# An antibody Fv against a DUF424 family protein

The target was a DUF424 family protein from Candidatus Lokiarchaeota archaeon.

Target sequence: MKVYIKLHNKPSGQVIAVCDADLLGKVIKTKKLSINVSTGFYKGELISIEEAINILKNASNFNIIGSNIIAAVVRNKIIPDTAILKINNIPLAMKFII

Starting Fv, numbered sequentially along each chain: VH: EVQLVESGGGLVQPGGSLRLSCAASGYTFSDYIMNWVRQAPGKGLEWVGDINPKTGKTNYNQNFKDRFTISRDKSKNTAYLQMNSLRAEDTAVYYCARYRHEQFVGGMTYYWGQGTLVTVSS VL: DIQMTQSPSSLSASVGDRVTITCRASESDSFFDGYFYNWFQQKPGKAPKLLIYSLFNKESGVPSRFSGSGSGTDFTLTISSLQPEDFATYYCHQFSIGGSAFGQGTKVEIK

Co-folded model of the target and the binder:
Amino acid sequence: MKVYIKLHNKPSGQVIAVCDADLLGKVIKTKKLSINVSTGFYKGELISIEEAINILKNASNFNIIGSNIIAAVVRNKIIPDTAILKINNIPLAMKFII
Amino acid sequence: EVQLVESGGGLVQPGGSLRLSCAASGYTFSDYIMNWVRQAPGKGLEWVGDINPKTGKTNYNQNFKDRFTISRDKSKNTAYLQMNSLRAEDTAVYYCARYRHEQFVGGMTYYWGQGTLVTVSS
Amino acid sequence: DIQMTQSPSSLSASVGDRVTITCRASESDSFFDGYFYNWFQQKPGKAPKLLIYSLFNKESGVPSRFSGSGSGTDFTLTISSLQPEDFATYYCHQFSIGGSAFGQGTKVEIK
Repeated sequence: MKVYIKLHNKPSGQVIAVCDADLLGKVIKTKKLSINVSTGFYKGELISIEEAINILKNASNFNIIGSNIIAAVVRNKIIPDTAILKINNIPLAMKFII
Repeated sequence: EVQLVESGGGLVQPGGSLRLSCAASGYTFSDYIMNWVRQAPGKGLEWVGDINPKTGKTNYNQNFKDRFTISRDKSKNTAYLQMNSLRAEDTAVYYCARYRHEQFVGGMTYYWGQGTLVTVSS
Repeated sequence: DIQMTQSPSSLSASVGDRVTITCRASESDSFFDGYFYNWFQQKPGKAPKLLIYSLFNKESGVPSRFSGSGSGTDFTLTISSLQPEDFATYYCHQFSIGGSAFGQGTKVEIK
């Protein structure tokens, strides 16, 4: 199972973007909200979920989307399930240390 | 039950200093970001800055960065706003507010104190 | 700093009216894609109260007549049928990694 991972260096710190490979470039909609799984934000290196988990365990800031990566981060206790949001049944989560 | 209680407000002359306190209870103080927000009489809400109580890291509205300092004492579950070089336009009610978990964004509940009045007048 | 432009600055409406308040952020943070936009209600002499968090989620105990919507830099608070207790000032709010910002407020007055 593969995911895209991209590192963003911002003045406020590094942000890691991860998405399930099959979500890249898709638009996830509800009546009130539209989320673009943007290639500019998410398209980086294609890696295994195991490799992504090793990176995310020590990450300060990340934005992750997809049922596969979310299930893995919950299983590995990287994100509590109370931090998961869902848009049109697609789970996402963000870690953001100020 | 989450409670935030501001104190330390009062009358101060222009150019003076004042330290406000925000005593927190009913939750794990170090787990949630604490904010200072002010409201001048008849005016809107203005974000002053925040602190991560676990690490002590702060962010400031640039309008205040040179004069105001946010800190905390974890052993007292208390955040502080040190205000220096006060001006008449700093007259406001100052609120502390707990926004989000210091790491995770979803599933958060926001809480506000009742505010403490600072009056800067000669 | 991010600036929030809120409109209108005030409005008067009758009980039962549909009221719409809009807010625009000066910049979009694509990392969050709008998730950190909130709406607060404030009545005279009281601390602000959270109504809507993360764009469209109602806080517990908030009446069904309140709803939030939007995307990117533009978002809206709607009161579908204004009630007398909704007389208040409403603020939009953005939270980001480097801090937060409030709109200037919209005062809702009952005719």

All structures and binding effects here were predicted by a model, and experiments might show otherwise.

## The light-chain loops and VH CDR2

The first mutant had methionine in place of VH Asn52, asparagine in place of VH Thr55 and valine in place of VL Phe56. Predicted affinity was essentially unchanged. The smaller valine still met target Leu33 but no longer reached Ile87, and VH Arg100 lost its hold on target Phe96. These contacts appeared dispensable, and the starting design remained the running best.

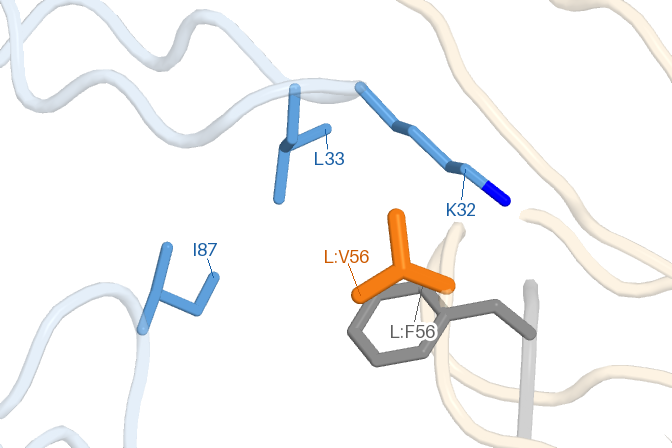
Valine in place of VL Phe56 near target Lys32, Leu33 and Ile87, with the old side chain gray, the new one orange and target residues blue. The close-ups each come from a single predicted structure, whose polar contacts are dashed; a bond that most other predictions lack is treated as absent in the text.

Glutamate in place of VL Asp33, tryptophan in place of VL Phe95 and leucine in place of VL Ile97 also made little difference to the calculation. Tryptophan lost contact with target Phe96, leucine gave up target Ser12 and Asn61, and glutamate found no steady partner. New packing of VL Phe32 against target Phe41 may have compensated.

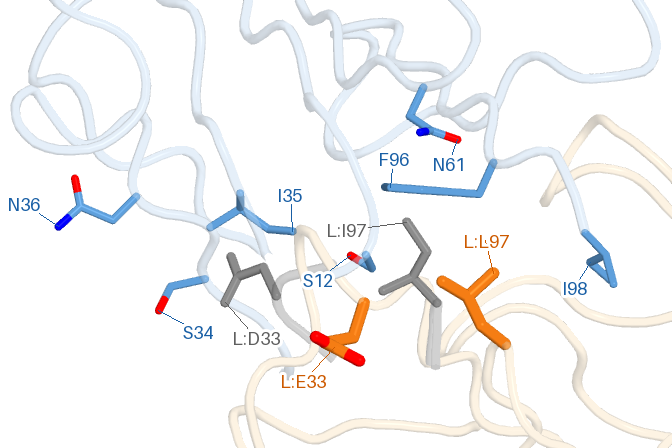
Leucine in place of VL Ile97 and glutamate in place of VL Asp33, with target Ser12, Asn36, Asn61 and Phe96.

With phenylalanine in place of VH Asp50, methionine in place of VL Phe31 and isoleucine in place of VL Leu55, predicted binding stayed level. The Fv shifted: methionine lay against target Ile35 instead of Val15 and Phe41, while the new phenylalanine met target Ile98. One set of hydrophobic contacts had seemingly been traded for another, and the running best stood.

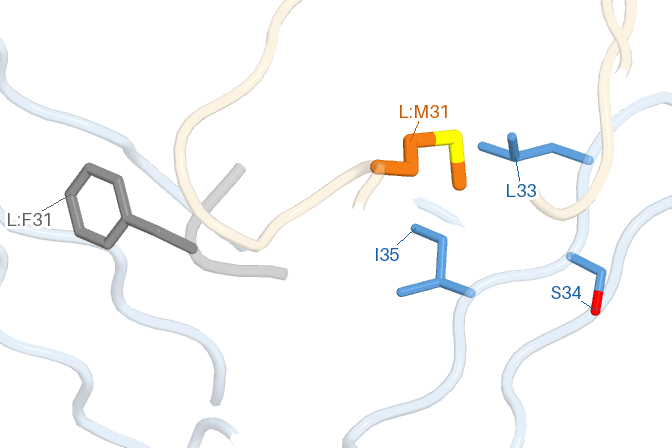
Methionine in place of VL Phe31 near target Leu33, Ser34 and Ile35, with the old binder laid onto the new pose.

## VH CDR3 and the target's C-terminal strand

Threonine in place of VH Tyr99, valine in place of VH Gln103 and tyrosine in place of VH Phe104 were together predicted to improve binding greatly, giving a new running best. Valine kept the backbone hydrogen bond to target Phe96 but packed against Phe96 and Ile98 instead of Lys95. Tyrosine preserved the old ring's contacts with target Ile79, Pro80, Ala83 and Lys95. VH His101 gained a backbone hydrogen bond to target Ile98, suggesting closer pairing of loop and strand, though no single substitution could be credited.

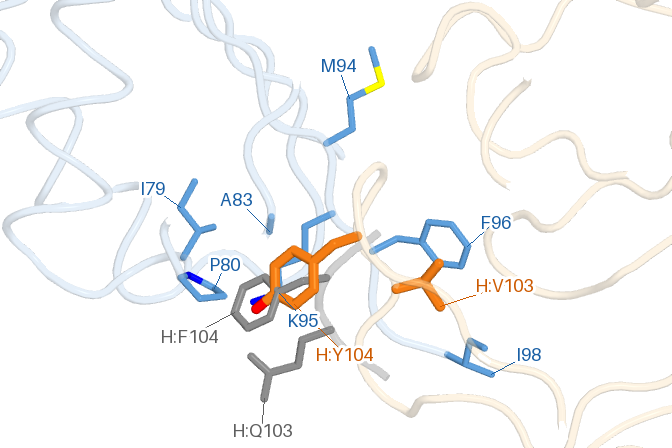
Tyrosine in place of VH Phe104 and valine in place of VH Gln103, with target Pro80, Lys95, Phe96 and Ile98.

Predicted affinity was lower with serine in place of VH Val103 and leucine in place of VL Phe95, so neither was kept. Leucine retained the ring's partners, but the small, polar serine lost target Ile98, and VH His101 left target Ile97. Reduced hydrophobic cover of the strand was a plausible cause.

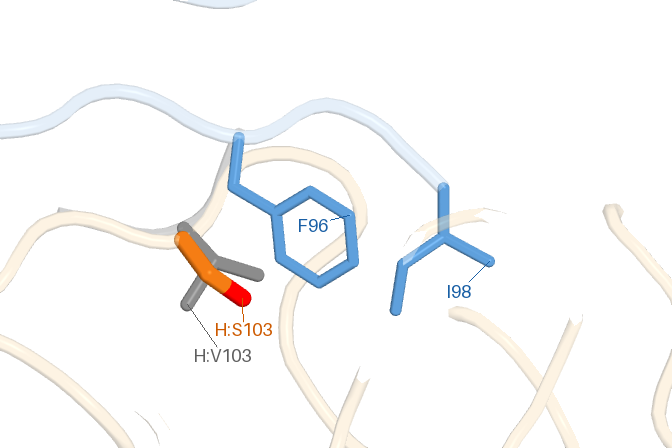
Serine in place of VH Val103, with target Phe96 and Ile98.

## The surfaces around target Ile35 and Ile98

The calculation strongly favored alanine in place of VH Ile33, phenylalanine in place of VL Tyr35 and methionine in place of VL Phe56, and this mutant became the running best. Without the hydroxyl, the VL ring lost a hydrogen bond to the backbone of target Ser34 but added Leu33 and Ile35 to its partners Leu85, Ile87 and Met94. Such nonpolar surroundings probably suited phenylalanine. Methionine kept target Leu33, while alanine may have made room for a new hydrogen bond from VH Asn52 to the backbone of target Ile98.

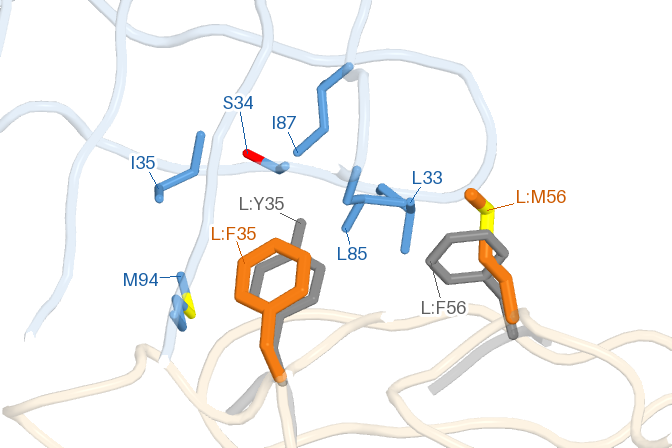
Phenylalanine in place of VL Tyr35 and methionine in place of VL Phe56, with target Leu33, Ile35, Leu85, Ile87 and Met94.

Alanine in place of VH Asp50 and threonine in place of VL Ser96 were predicted to impair binding. Both original residues had only grazed the target. VH Val105 lost its packing against target Ala93, but the local contacts offered no clear explanation.

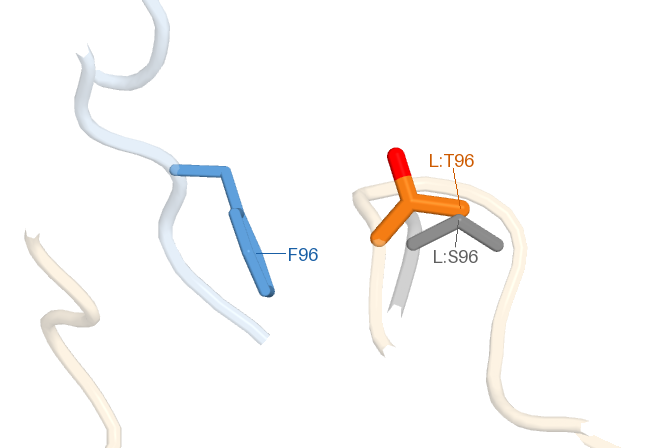
Threonine in place of VL Ser96, with target Phe96.

## The aromatic side chains of VH CDR3 and VL CDR1

A mutant carrying leucine in place of VH Tyr104 and phenylalanine in place of VL Leu55 was likewise disfavored by the calculation. Phenylalanine still met target Leu33, whereas leucine fell short of target Ile79. An aromatic ring may have fitted better between target Pro80 and Lys95.

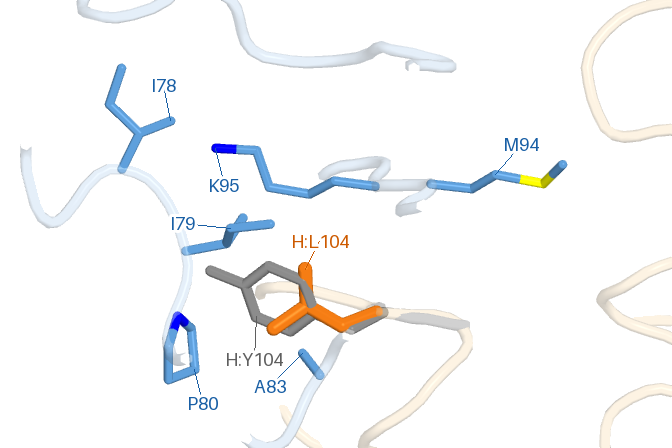
Leucine in place of VH Tyr104, with target Ile79, Pro80, Ala83 and Lys95.

Alanine in place of VL Ser30 and threonine in place of VL Phe35 gave much lower predicted affinity. The serine had been peripheral, but the ring had covered a broad hydrophobic patch, of which threonine only brushed target Met94. Uncovering that patch was the likeliest cause, and VL Phe31 also lost target His8 and Lys10.

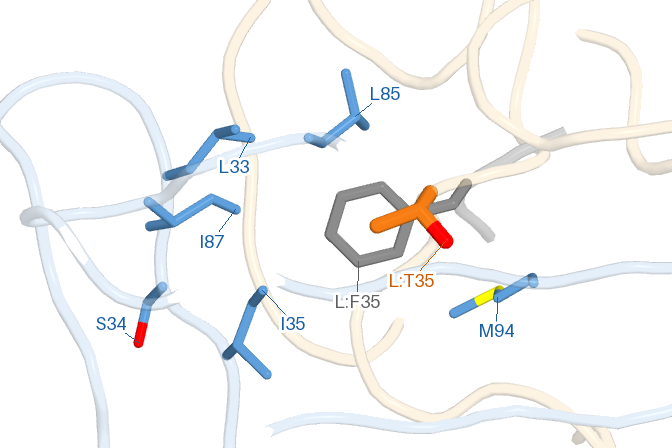
Threonine in place of VL Phe35, with target Leu33, Ile35, Leu85, Ile87 and Met94.

Isoleucine in place of VL Phe32, asparagine in place of VL Asp33 and tryptophan in place of VL Phe35 were strongly disfavored by the calculation. Tryptophan kept the patch covered and even reached target Leu92, while asparagine made only glancing contacts. Isoleucine, however, retained just target Phe96, losing Val15, Asn63, Met94 and Lys95, which probably outweighed any gain.

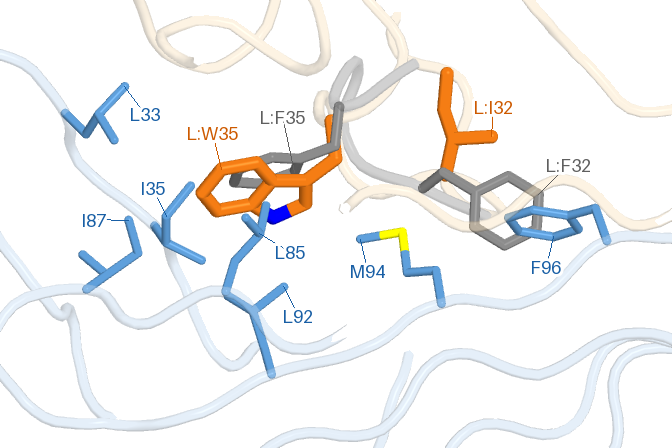
Tryptophan in place of VL Phe35 and isoleucine in place of VL Phe32, with target Leu92, Met94 and Phe96.

Binding was predicted to suffer badly with valine in place of VL Ser30, leucine in place of VL Phe36 and proline in place of VL Ser96. The ring had bridged target Met94 and Phe96, but leucine reached only Phe96. VH Val105 and VL Phe32 also lost packing, perhaps because the smaller side chain or the rigid proline disturbed neighboring loops.

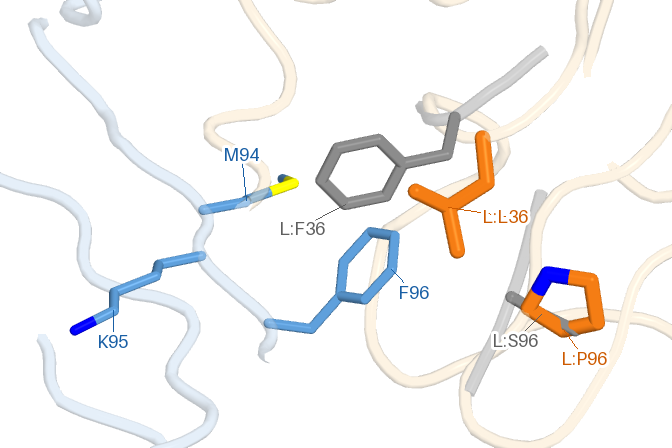
Leucine in place of VL Phe36 and proline in place of VL Ser96, with target Met94, Lys95 and Phe96.

## The surroundings of target Lys95

Glycine in place of VH Arg100, aspartate in place of VH Glu102 and arginine in place of VH Tyr104 lowered predicted affinity sharply. The shorter aspartate lost glutamate's salt bridge to target Lys95. The new arginine met only target Ala83, and its positive charge was probably unwelcome near that lysine. Backbone hydrogen bonds to target Phe96 and Ile98 also vanished, possibly because glycine loosened the loop.

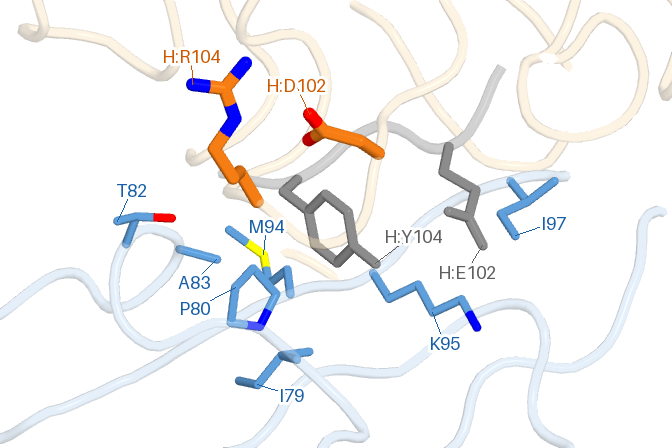
Arginine in place of VH Tyr104 and aspartate in place of VH Glu102, with target Ala83, Lys95 and Ile97.

Serine in place of both VH Thr99 and VH Arg100, with glutamate in place of VL Ser96, was predicted to impair binding. These positions lay at the fringe of the interface before and after, and the contacts did not account for the decline.

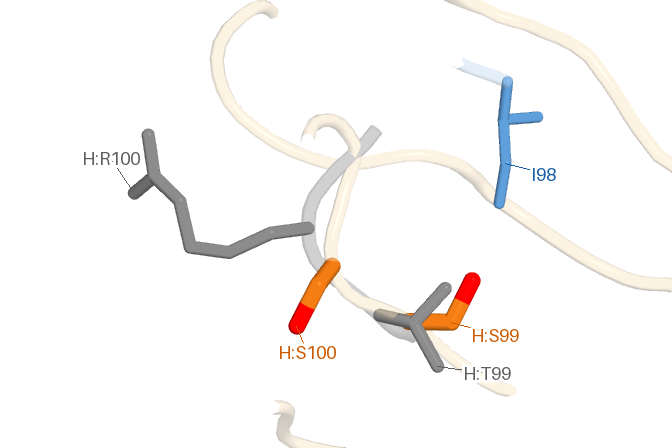
Serine in place of VH Thr99 and VH Arg100, with target Ile98.

Predicted affinity was far lower with valine in place of VH Ala33 and leucine in place of both VH Tyr104 and VL Asp33. This time the VH leucine kept all of tyrosine's partners, so reach to target Ile79 could not be the whole explanation at that position. Valine still met target Ile98, but packing thinned around VH Val105 and VL Phe32, suggesting a poorer overall fit.

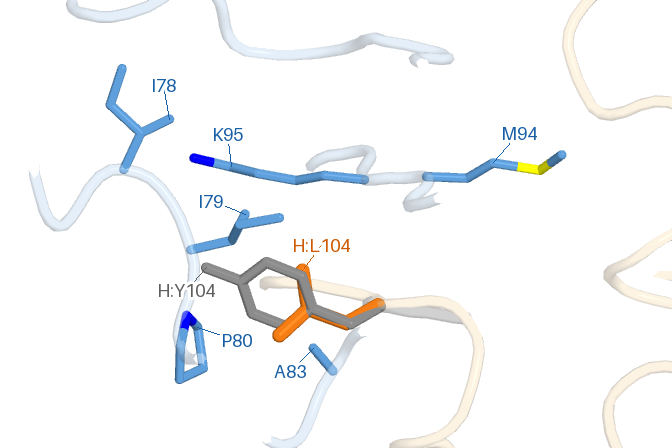
Leucine in place of VH Tyr104, with target Ile79, Pro80, Ala83 and Lys95.

The calculation heavily disfavored alanine in place of VH Asn52, leucine in place of VH Val103 and methionine in place of VH Tyr104. Leucine preserved valine's contacts, but alanine could not hydrogen-bond to the backbone of target Ile98, and methionine lost target Ile79. Either loss may have contributed. The running best was still the mutant that had introduced VL Phe35.

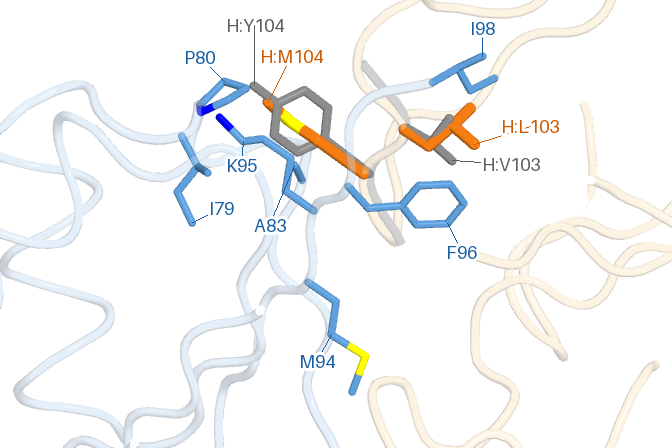
Methionine in place of VH Tyr104 and leucine in place of VH Val103, with target Ile79, Lys95, Phe96 and Ile98.

## The edge near target Ile35

Glutamate in place of VL Asp33 and leucine in place of VL Phe95 were predicted to improve binding, making this mutant the running best. The longer glutamate packed against target Ile35, which aspartate had only brushed, while leucine kept target Phe96 but gave up Ile98. VH Asn52 gained packing against target Ile98, and VL Phe31 against target Phe41. Each substitution had appeared earlier without an overall gain, so their value probably depended on the surrounding residues.

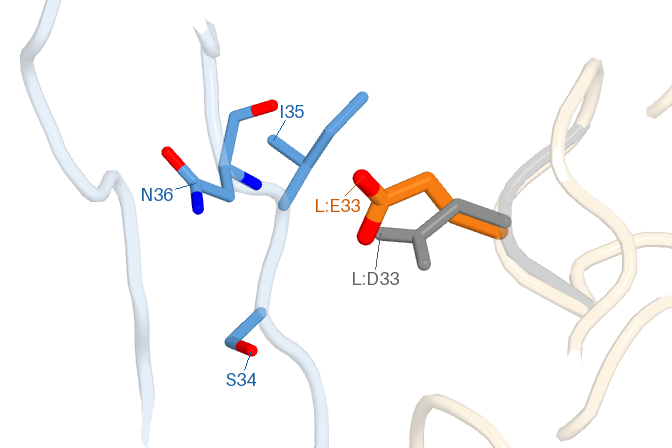
Glutamate in place of VL Asp33, with target Ser34, Ile35 and Asn36.

## What the target favored

That last mutant was the best overall, with much higher predicted affinity than the starting design. It carried forward VH Ala33, Thr99, Val103 and Tyr104, and VL Glu33, Phe35, Met56 and Leu95.

Final Fv: VH: EVQLVESGGGLVQPGGSLRLSCAASGYTFSDYAMNWVRQAPGKGLEWVGDINPKTGKTNYNQNFKDRFTISRDKSKNTAYLQMNSLRAEDTAVYYCARTRHEVYVGGMTYYWGQGTLVTVSS VL: DIQMTQSPSSLSASVGDRVTITCRASESDSFFEGFFYNWFQQKPGKAPKLLIYSLMNKESGVPSRFSGSGSGTDFTLTISSLQPEDFATYYCHQLSIGGSAFGQGTKVEIK

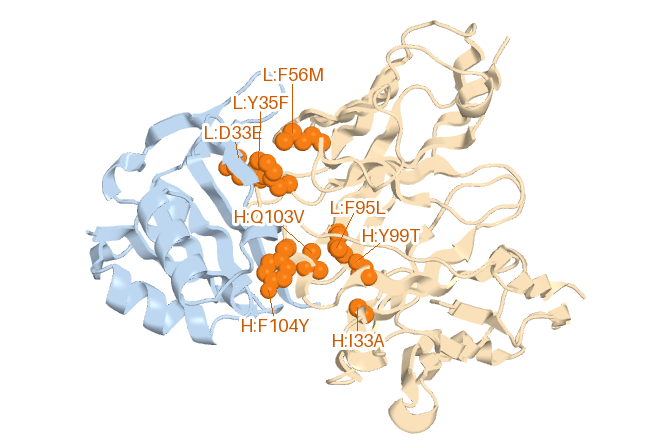
The whole final complex, with the target pale blue, the binder pale orange and side chains differing from the start as orange spheres.

The predictions favored backbone pairing of VH His101, Val103 and Val105 with target Ile98, Phe96 and Met94. Around that pairing they preferred a nonpolar side chain at VH 103, an aromatic ring at VH 104, glutamate at VH 102 to reach target Lys95, and a small residue at VH 33 with Asn52 beside the target's C terminus. On the light chain they favored phenylalanine at VL 32, 35 and 36, covering the hydrophobic surface around target Met94, with glutamate at VL 33 along its edge.

Because substitutions came in groups, individual assignments remained inferences. The calculations nonetheless argued against replacing those rings with smaller or nonaromatic side chains, putting positive charge beside target Lys95, or disturbing the hydrogen bonds between VH CDR3 and the target's C-terminal strand.